# Editing a minibinder against a CHC2 zinc finger protein

The target was the CHC2 zinc finger domain-containing protein from Anaerotruncus massiliensis.

Target sequence: MNQNDRLLDELRGYLPEYMAQKRMVVGRGKKLIRCINPQHSDSTPSMSYYPKTKKLHCFGCGATYDLFDVIRMDYPDCDSFPRQVKKACELFGVPFPEDFGRDPAASPAPRAGARAAAPA

Starting minibinder: QELVYQYMSDLGDDAKASRLFRRARRFVEENGGTRLHYRREDDDGSESVRATYRLGRFLIVLDAFEGSFNVEIYDLSLAQQ

Folding the sequences together gives this model.
Amino acid sequence: MNQNDRLLDELRGYLPEYMAQKRMVVGRGKKLIRCINPQHSDSTPSMSYYPKTKKLHCFGCGATYDLFDVIRMDYPDCDSFPRQVKKACELFGVPFPEDFGRDPAASPAPRAGARAAAPA
Amino acid sequence: QELVYQYMSDLGDDAKASRLFRRARRFVEENGGTRLHYRREDDDGSESVRATYRLGRFLIVLDAFEGSFNVEIYDLSLAQQ
């Protein structure tokens, strides 16, 4: 595991704090929020935070999001993974490595807001 | 359609959640449910599985994610609120 993988793991751990700043408190017990998937008209909260993988998951539509996915949704100018990582570093006061993206093993394939299609 | 039932069970155990998912799937199929969608993923050491069924006027969503087994049932005959 390289240094960038450790950075990404640390950053992903901020997802509950990021969501709390959006007034969407997650991470304590089974607190459900309304799904943030724009393709899911969710009147009943179905989305929770799962700390093992540091992701949000909606059991109504099946979508999952990590921190970088939610940043991409909230900051449209962060339309690449390095920009999402840089934004996360800025938001949480974590140093952004100047050589991010130069290590061939440092660019894990981020989720692009993957969806399990909800038939509803 | 309208959500008429929601059930969430955090079992804290991937194997138990998967077993309940399979039992619920079998129950729906035995009662004439038609599977519309099925997806299984294994991502970062977490298993995710979901299946969607049509059973008469109902749409049944079965979901197992990180030790939780979850169900949503929609009544398709109810157009909207």
């Amino acid at each position: 595991m390289n240094q960038n993988d450790r950075l990404l793991d640390e950053l992903r751990g901020y997802l509950p704090e990021y969501m709390a700043q959006k007034r969407m408190v997650v991470g304590r017990g089974k607190k459900l929020i309304r799904c943030i998937n724009p393709q899911h008209s969710d009147s009943t909260p179905s989305m929770s935070y799962y700390p093992k993988t540091k992701k949000l998951h909606c059991f109504g539509c099946g979508a999952t999001y990590d921190l970088f996915d939610v940043i991409r949704m909230d900051y449209p100018d962060c339309d690449s993974f390095p920009r999402q990582v840089k934004k996360a570093c800025e938001l949480f006061g974590v140093p952004f490595p100047e050589d991010f993206g130069r290590d061939p093993a440092a660019s894990p394939a981020p989720r692009a807001g993957a969806r399990a299609a909800a038939p509803a | 359609q309208e959500l008429v039932y929601q059930y969430m069970s955090d079992l804290g155990d991937d194997a138990k959640a998967s077993r309940l998912f399979r039992r619920a799937r079998r129950f729906v199929e035995e009662n004439g449910g038609t599977r519309l969608h099925y997806r299984r993923e294994d991502d970062d050491g977490s298993e995710s599985v979901r299946a969607t069924y049509r059973l008469g006027r109902f749409l049944i969503v079965l979901d197992a994610f990180e030790g939780s087994f979850n169900v949503e049932i929609y009544d398709l005959s109810l157009a909207q609120q």

All structures and binding outcomes described here were computed rather than measured.

## Step 1: F65Y

Binder Phe65, on strand 4, lay against target Tyr50, His57 and Thr64. With tyrosine there, the complex was predicted to be more stable. The ring kept those neighbours and added packing and a hydrogen bond with target Thr53, so the hydroxyl probably supplied a polar contact without spoiling the aromatic fit. F65Y was carried forward.

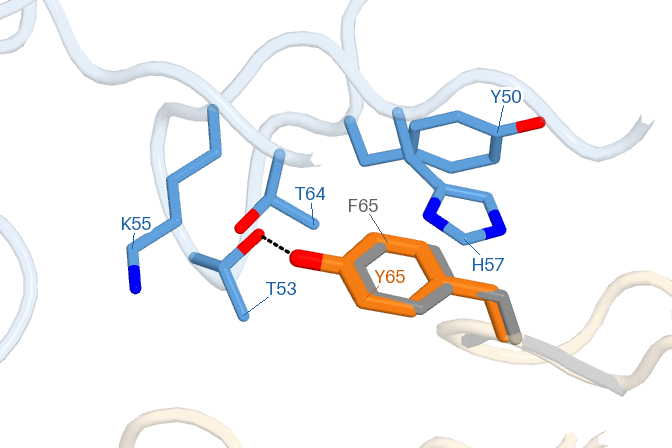
F65Y, with the old side chain in gray, the new one in orange, and target Tyr50, Thr53, His57 and Thr64 in blue. In every panel, a dashed line is a polar contact in that particular model; a bond that most other predictions lack is treated as absent in the text.

## Step 2: G12K

Gly12, in a binder loop, only grazed target Arg28. The lysine variant showed a large loss of predicted affinity and could not be placed reliably on the target. The loop may have needed glycine's backbone freedom, or Arg28 may have repelled the new charge.

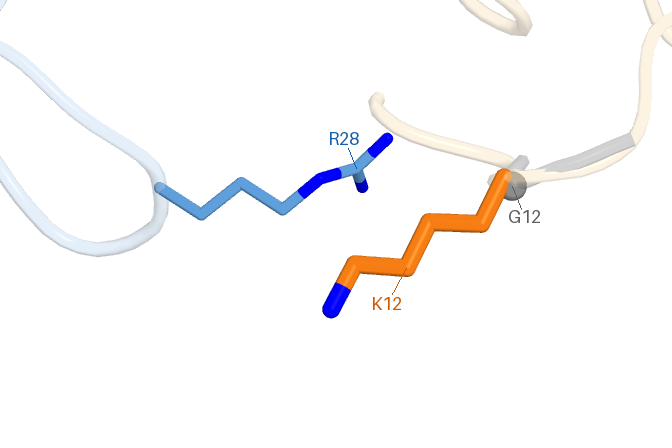
G12K laid onto the earlier design's pose, beside target Arg28.

## Step 3: Q6T+D10Q

On binder strand 1, Gln6 hydrogen-bonded to target Ser46 and the Pro45 backbone and touched Phe59, while binder Asp10 formed a salt bridge with target Arg28. The variant was predicted to perform far worse than the best design so far. The shorter Thr6 scarcely reached Phe59, and neutral Gln10 rested against target Lys30. Either the lost hydrogen bonds or the lost charge pair could have been responsible.

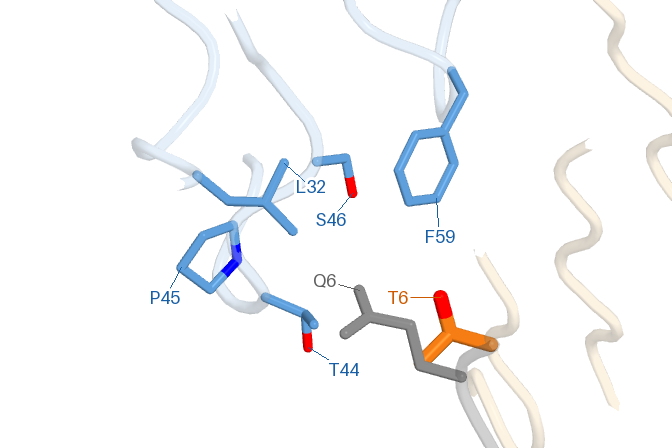
Q6T near target Pro45, Ser46 and Phe59.

## Step 4: L59R

Binder Leu59, on strand 4, had no lasting contact with the target. With arginine, the modelled complex was about as stable as before. Arg59 found no partner either, which probably explained the tolerance, although binder Asp10 lost its bridge to target Arg28. The edit was not kept.

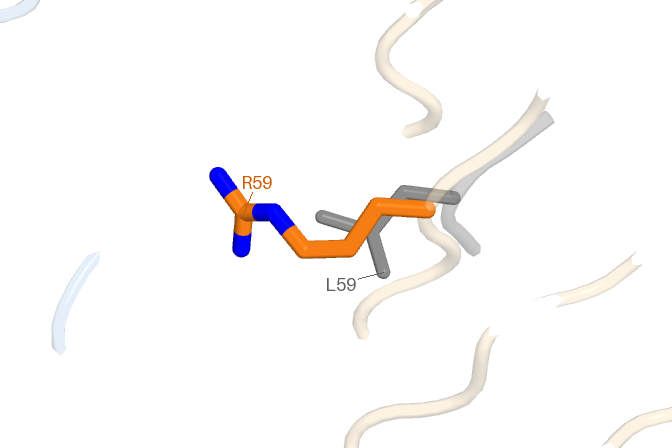
L59R, with no target residue close enough to be drawn.

## Step 5: E72R

Binder Glu72, on strand 5, hydrogen-bonded to target Ser46, touched Phe59 and sat near the similarly charged Asp42. Reversing its charge gave a gain in predicted affinity. Arg72 formed a salt bridge with Asp42 and lay against target Gly60. Turning a repulsion into an attraction seemed worth more than the old contacts, and E72R was kept.

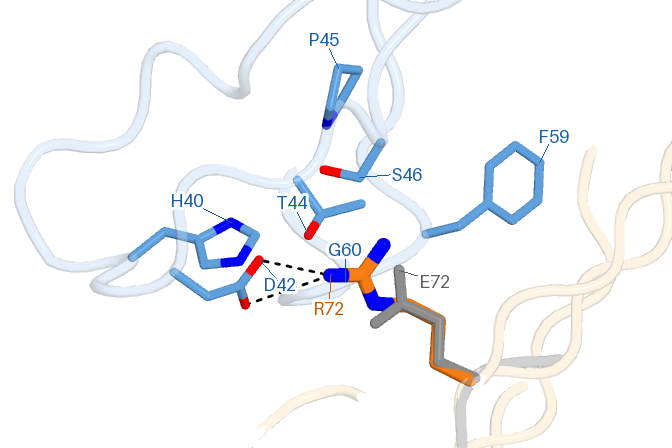
E72R among target Asp42, Ser46, Phe59 and Gly60.

## Step 6: S68T

Binder Ser68, on strand 5, rested against target Tyr50. The threonine variant was predicted to perform worse than the best design so far. Thr68 contacted target Phe59 instead, and the links from binder Gln6, Asp44 and Glu66 to target Pro45, Lys55 and Pro51, respectively, disappeared. The extra methyl may have shifted how the binder sat.

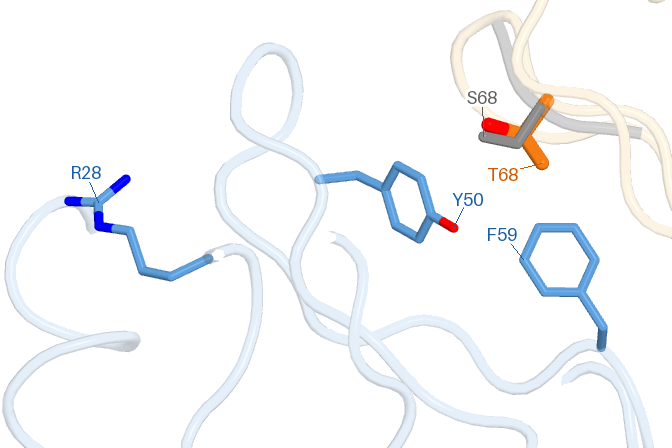
S68T with target Arg28, Tyr50 and Phe59.

## Step 7: S46W+R72H

Binder Ser46, on strand 3, brushed target Lys52 and Thr53, while binder Arg72 paired with target Asp42. With both edits, the complex was predicted to be far less stable, and no dependable binding pose emerged. Histidine, shorter and mostly neutral, would be a poor partner for Asp42, and tryptophan might have crowded the Lys52 loop, but the effects could not be separated.

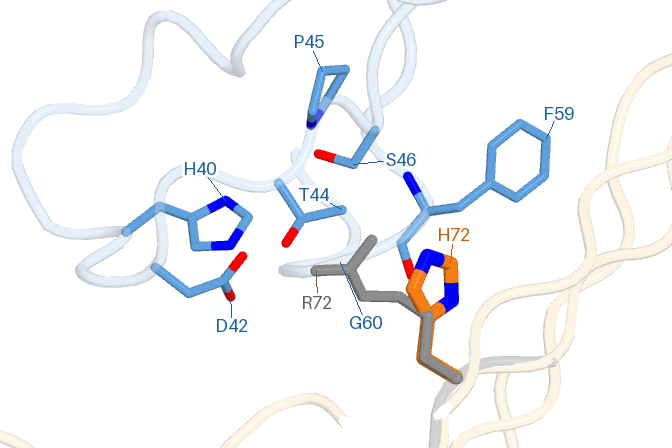
R72H laid onto the earlier design's pose, near target Asp42, Phe59 and Gly60.

## Step 8: R50F

Binder Arg50, on strand 3, hydrogen-bonded to the backbone of target Phe59 and Gly60 and lay along Cys61 and Gly62. Phenylalanine brought a large loss of predicted affinity and left the binder's placement uncertain. A phenyl ring cannot donate those hydrogen bonds, which suggested that Arg50 anchored the binder to this loop.

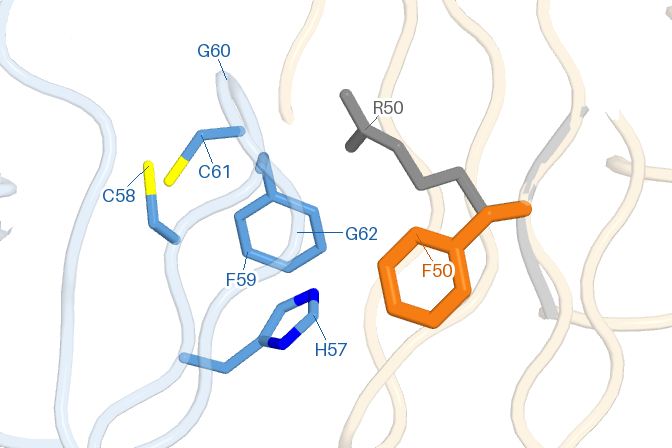
R50F laid onto the earlier design's pose, beside target Phe59, Gly60, Cys61 and Gly62.

## Step 9: E66D+S68T

Glu66, in a binder loop, formed a salt bridge with target Arg28, lay across Tyr50, Pro51 and Lys52, and hydrogen-bonded to Lys52 and Thr53. Binder Ser68 also touched Tyr50. The variant was predicted to perform far worse than the best design so far. Asp66 held on to Arg28 but lost Pro51 and Thr53, while Thr68 exchanged Tyr50 for target Phe59. In this design, the pair apparently loosened the hold on the target segment from Tyr50 to Thr53.

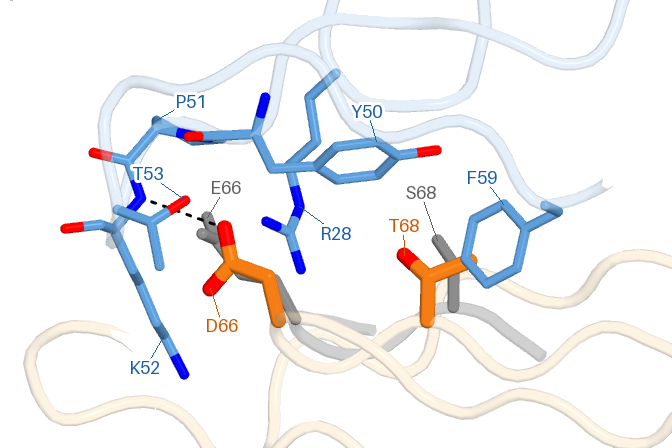
E66D+S68T with target Arg28, Tyr50, Pro51, Thr53 and Phe59.

## Step 10: H37F+S46A

Binder His37, on strand 2, had no persistent target contact, and binder Ser46 only skimmed target Lys52 and Thr53. With these edits, the complex was predicted to be more stable, and both were carried forward.

Neither new side chain gained a contact, so the direct contacts did not explain the result, and neither edit could take the credit alone. Elsewhere, binder Ser68 gained a hydrogen bond to target Tyr50 and binder Asp14 lost its bridge to target Lys52, perhaps reflecting a small change in seating.

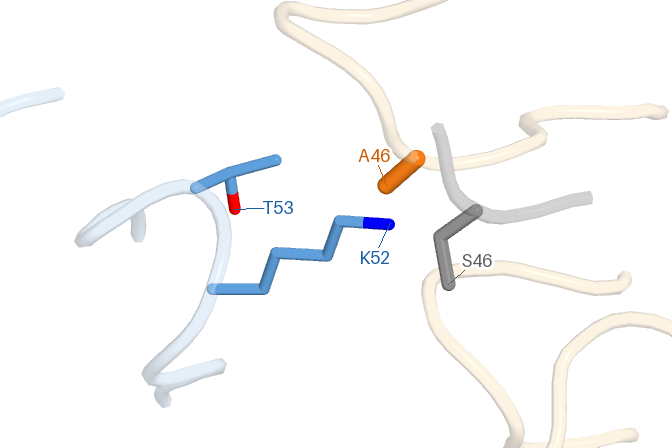
S46A beside target Lys52 and Thr53.

## Step 11: D63N

Binder Asp63, on strand 4, hydrogen-bonded to target His57 and nestled against both His57 and Phe59. The amide gave a loss of predicted affinity. Asn63 kept the hydrogen bond and the Phe59 contact but no longer packed against His57. Since the side chains are similar in shape, the charged carboxylate was probably the better partner for the histidine.

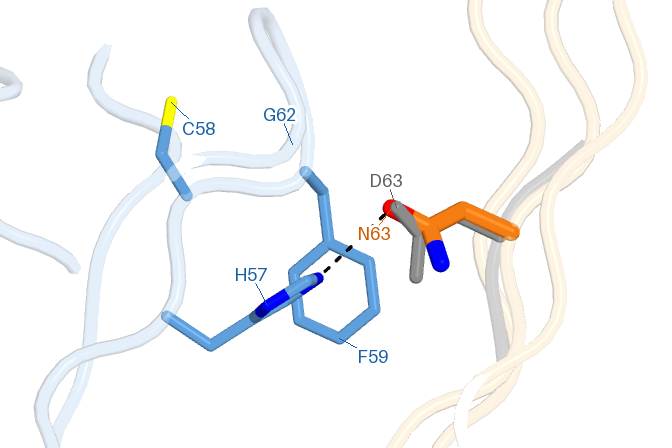
D63N near target His57 and Phe59.

## Step 12: E41Q+A46I

Binder Glu41, on strand 2, formed a salt bridge with target Arg115, and binder Ala46 lightly touched target Lys52 and Thr53. The variant was predicted to perform far worse than the best design so far. Gln41 retained a hydrogen bond to Arg115 without the charge pairing. Ile46 pressed against Lys52 and Thr53, while binder Asp44 lost its bridge to target Lys55. Lost charge, added bulk or both could have done the damage.

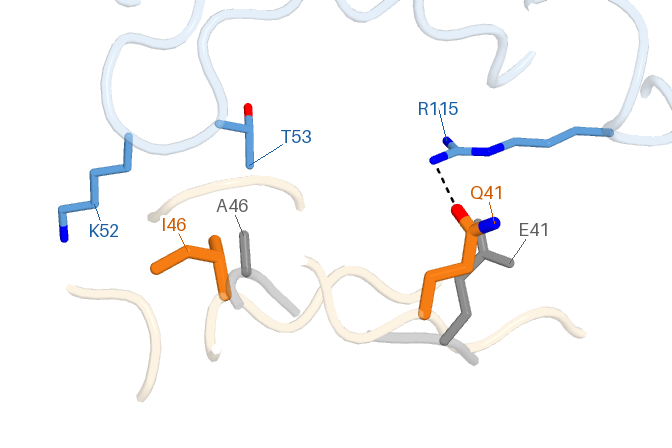
E41Q+A46I with target Lys52, Thr53 and Arg115.

## Step 13: D44F+Y65N

Asp44, in a binder loop, bridged to target Lys55 and Arg111. Binder Tyr65 sat among target Tyr50, His57, Phe59 and Thr64 and hydrogen-bonded to Thr53. With both replaced, the modelled complex was far less stable. Phe44 found no regular partner, and Asn65 touched only His57. Removing salt bridges and aromatic packing together was the likely cause, though the share of each was unknown.

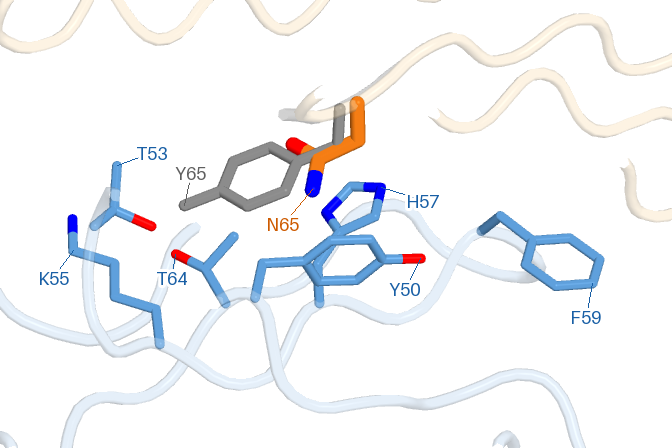
Y65N among target Tyr50, Thr53, His57, Phe59 and Thr64.

## Step 14: E66D+S68T

This pair was tried again, now on the design carrying H37F+S46A. Binder Glu66 still engaged target Arg28 and the segment from Tyr50 to Thr53, while binder Ser68 hydrogen-bonded to Tyr50 and touched target Phe59. The variant gained predicted affinity, and both edits were kept.

Asp66 again gave up Pro51 and Thr53, but held Arg28 through a salt bridge and a backbone hydrogen bond. Unlike in step 9, Thr68 contacted both Tyr50 and Phe59 and hydrogen-bonded to Tyr50. Binder Met8 also gained contacts with target Lys30 and Leu32, and binder Asp10 with target Gly29. The intervening edits may have seated the binder so that threonine could fit without leaving Tyr50.

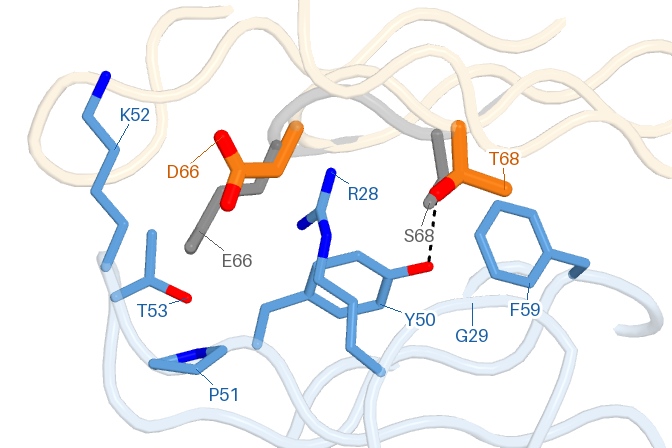
E66D+S68T with target Arg28, Gly29, Tyr50, Lys52 and Phe59.

## Step 15: E41A+D43E

On binder strand 2, Glu41 paired with target Arg115, and its neighbour Asp43 with target Lys55 and Arg115. The variant was predicted to perform far worse than the best design so far. Ala41 made no sustained contact, and Glu43 bridged only to Lys55. Losing these bridges to Arg115 was the likely cost, and both edits took part in that loss.

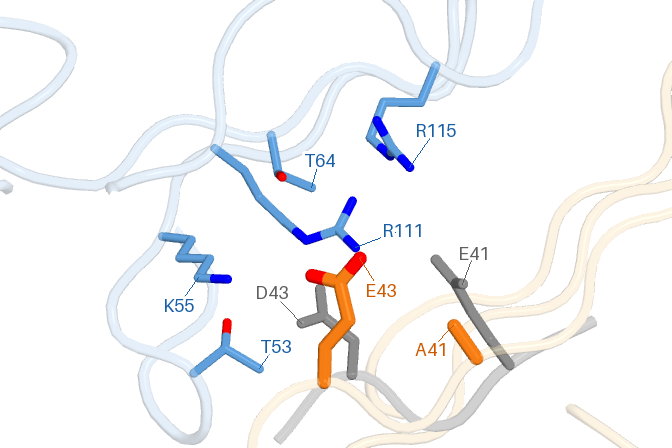
E41A+D43E near target Lys55, Arg111 and Arg115.

## Step 16: R50F

Binder Arg50 still hydrogen-bonded to the backbone of target Phe59 and Gly60, and now touched Ala118 as well as Cys61 and Gly62. With phenylalanine, the complex was predicted to be far less stable. As in step 8, the binder settled into no reliable pose, strengthening the inference that arginine's backbone hydrogen bonds helped hold it in place.

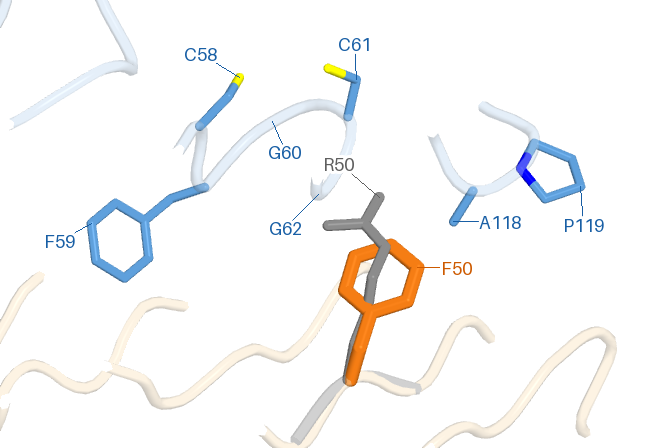
R50F laid onto the earlier design's pose, near target Phe59, Gly60 and Ala118.

## Step 17: D43R

Binder Asp43 formed salt bridges with target Lys55 and Arg115. Reversing its charge gave a large loss of predicted affinity. Arg43 put a positive charge beside both basic residues, and more distant packing, including that of binder Asp63 against target His57, fell away. This looked like step 5 in reverse, with attraction turned into repulsion.

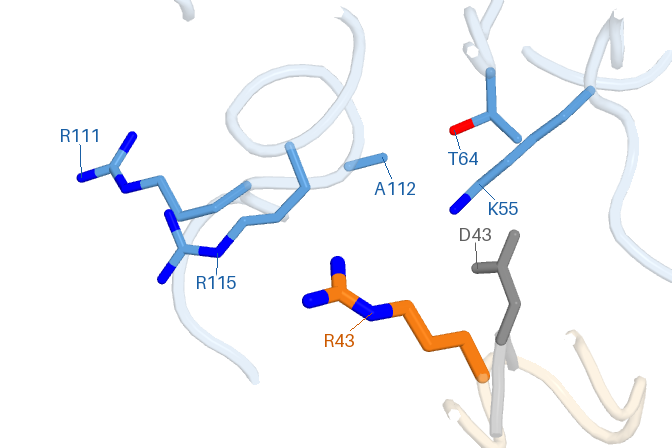
D43R beside target Lys55, Arg111 and Arg115.

## The final design

The best design overall came from step 14 and carried H37F+S46A+F65Y+E66D+S68T+E72R. It was predicted to bind far better than the starting design, with a confidently modelled interface.

Final sequence: QELVYQYMSDLGDDAKASRLFRRARRFVEENGGTRLFYRREDDDGAESVRATYRLGRFLIVLDAYDGTFNVRIYDLSLAQQ

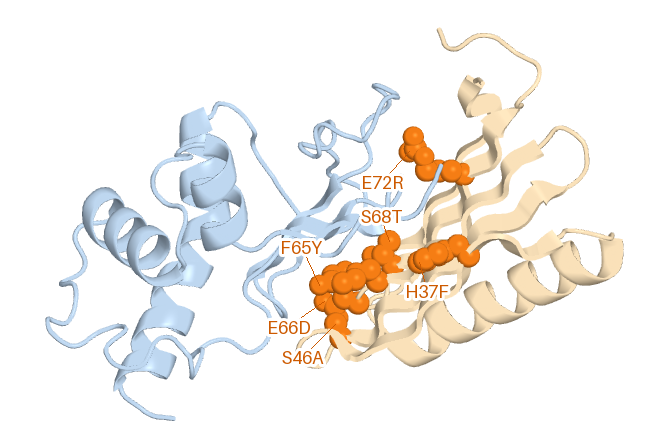
The final complex, with the target in pale blue, the binder in pale orange and the side chains that differ from the start as orange spheres.

## What this target wants from a binder

The predictions favored matched charges. Acidic side chains at binder positions 41, 43 and 44 faced target Lys55 and Arg115, those at 10 and 66 met target Arg28, and arginine at 72 paired with target Asp42. The single edits at 43 and 72 gave the cleanest evidence, since the other positions changed only in pairs.

Around target Phe59, the models favored arginine at binder position 50 to hydrogen-bond to the target backbone, aspartate over asparagine at 63 for target His57, and tyrosine at 65 for aromatic packing and a hydrogen bond to target Thr53. Binder Phe37, which ended up against target Pro119, and the small Ala46 were favored as a pair. Asp66 with Thr68 helped the binder only once that pair was present, so a rejected edit could be worth revisiting in a changed design.

The predictions argued against a positive charge at binder position 43, phenylalanine at 50 and lysine in place of Gly12. Less directly, because other edits came with them, they also disfavored bulky side chains at 46, loss of the ring at 65, and neutral replacements for the acids at 10, 41 and 44.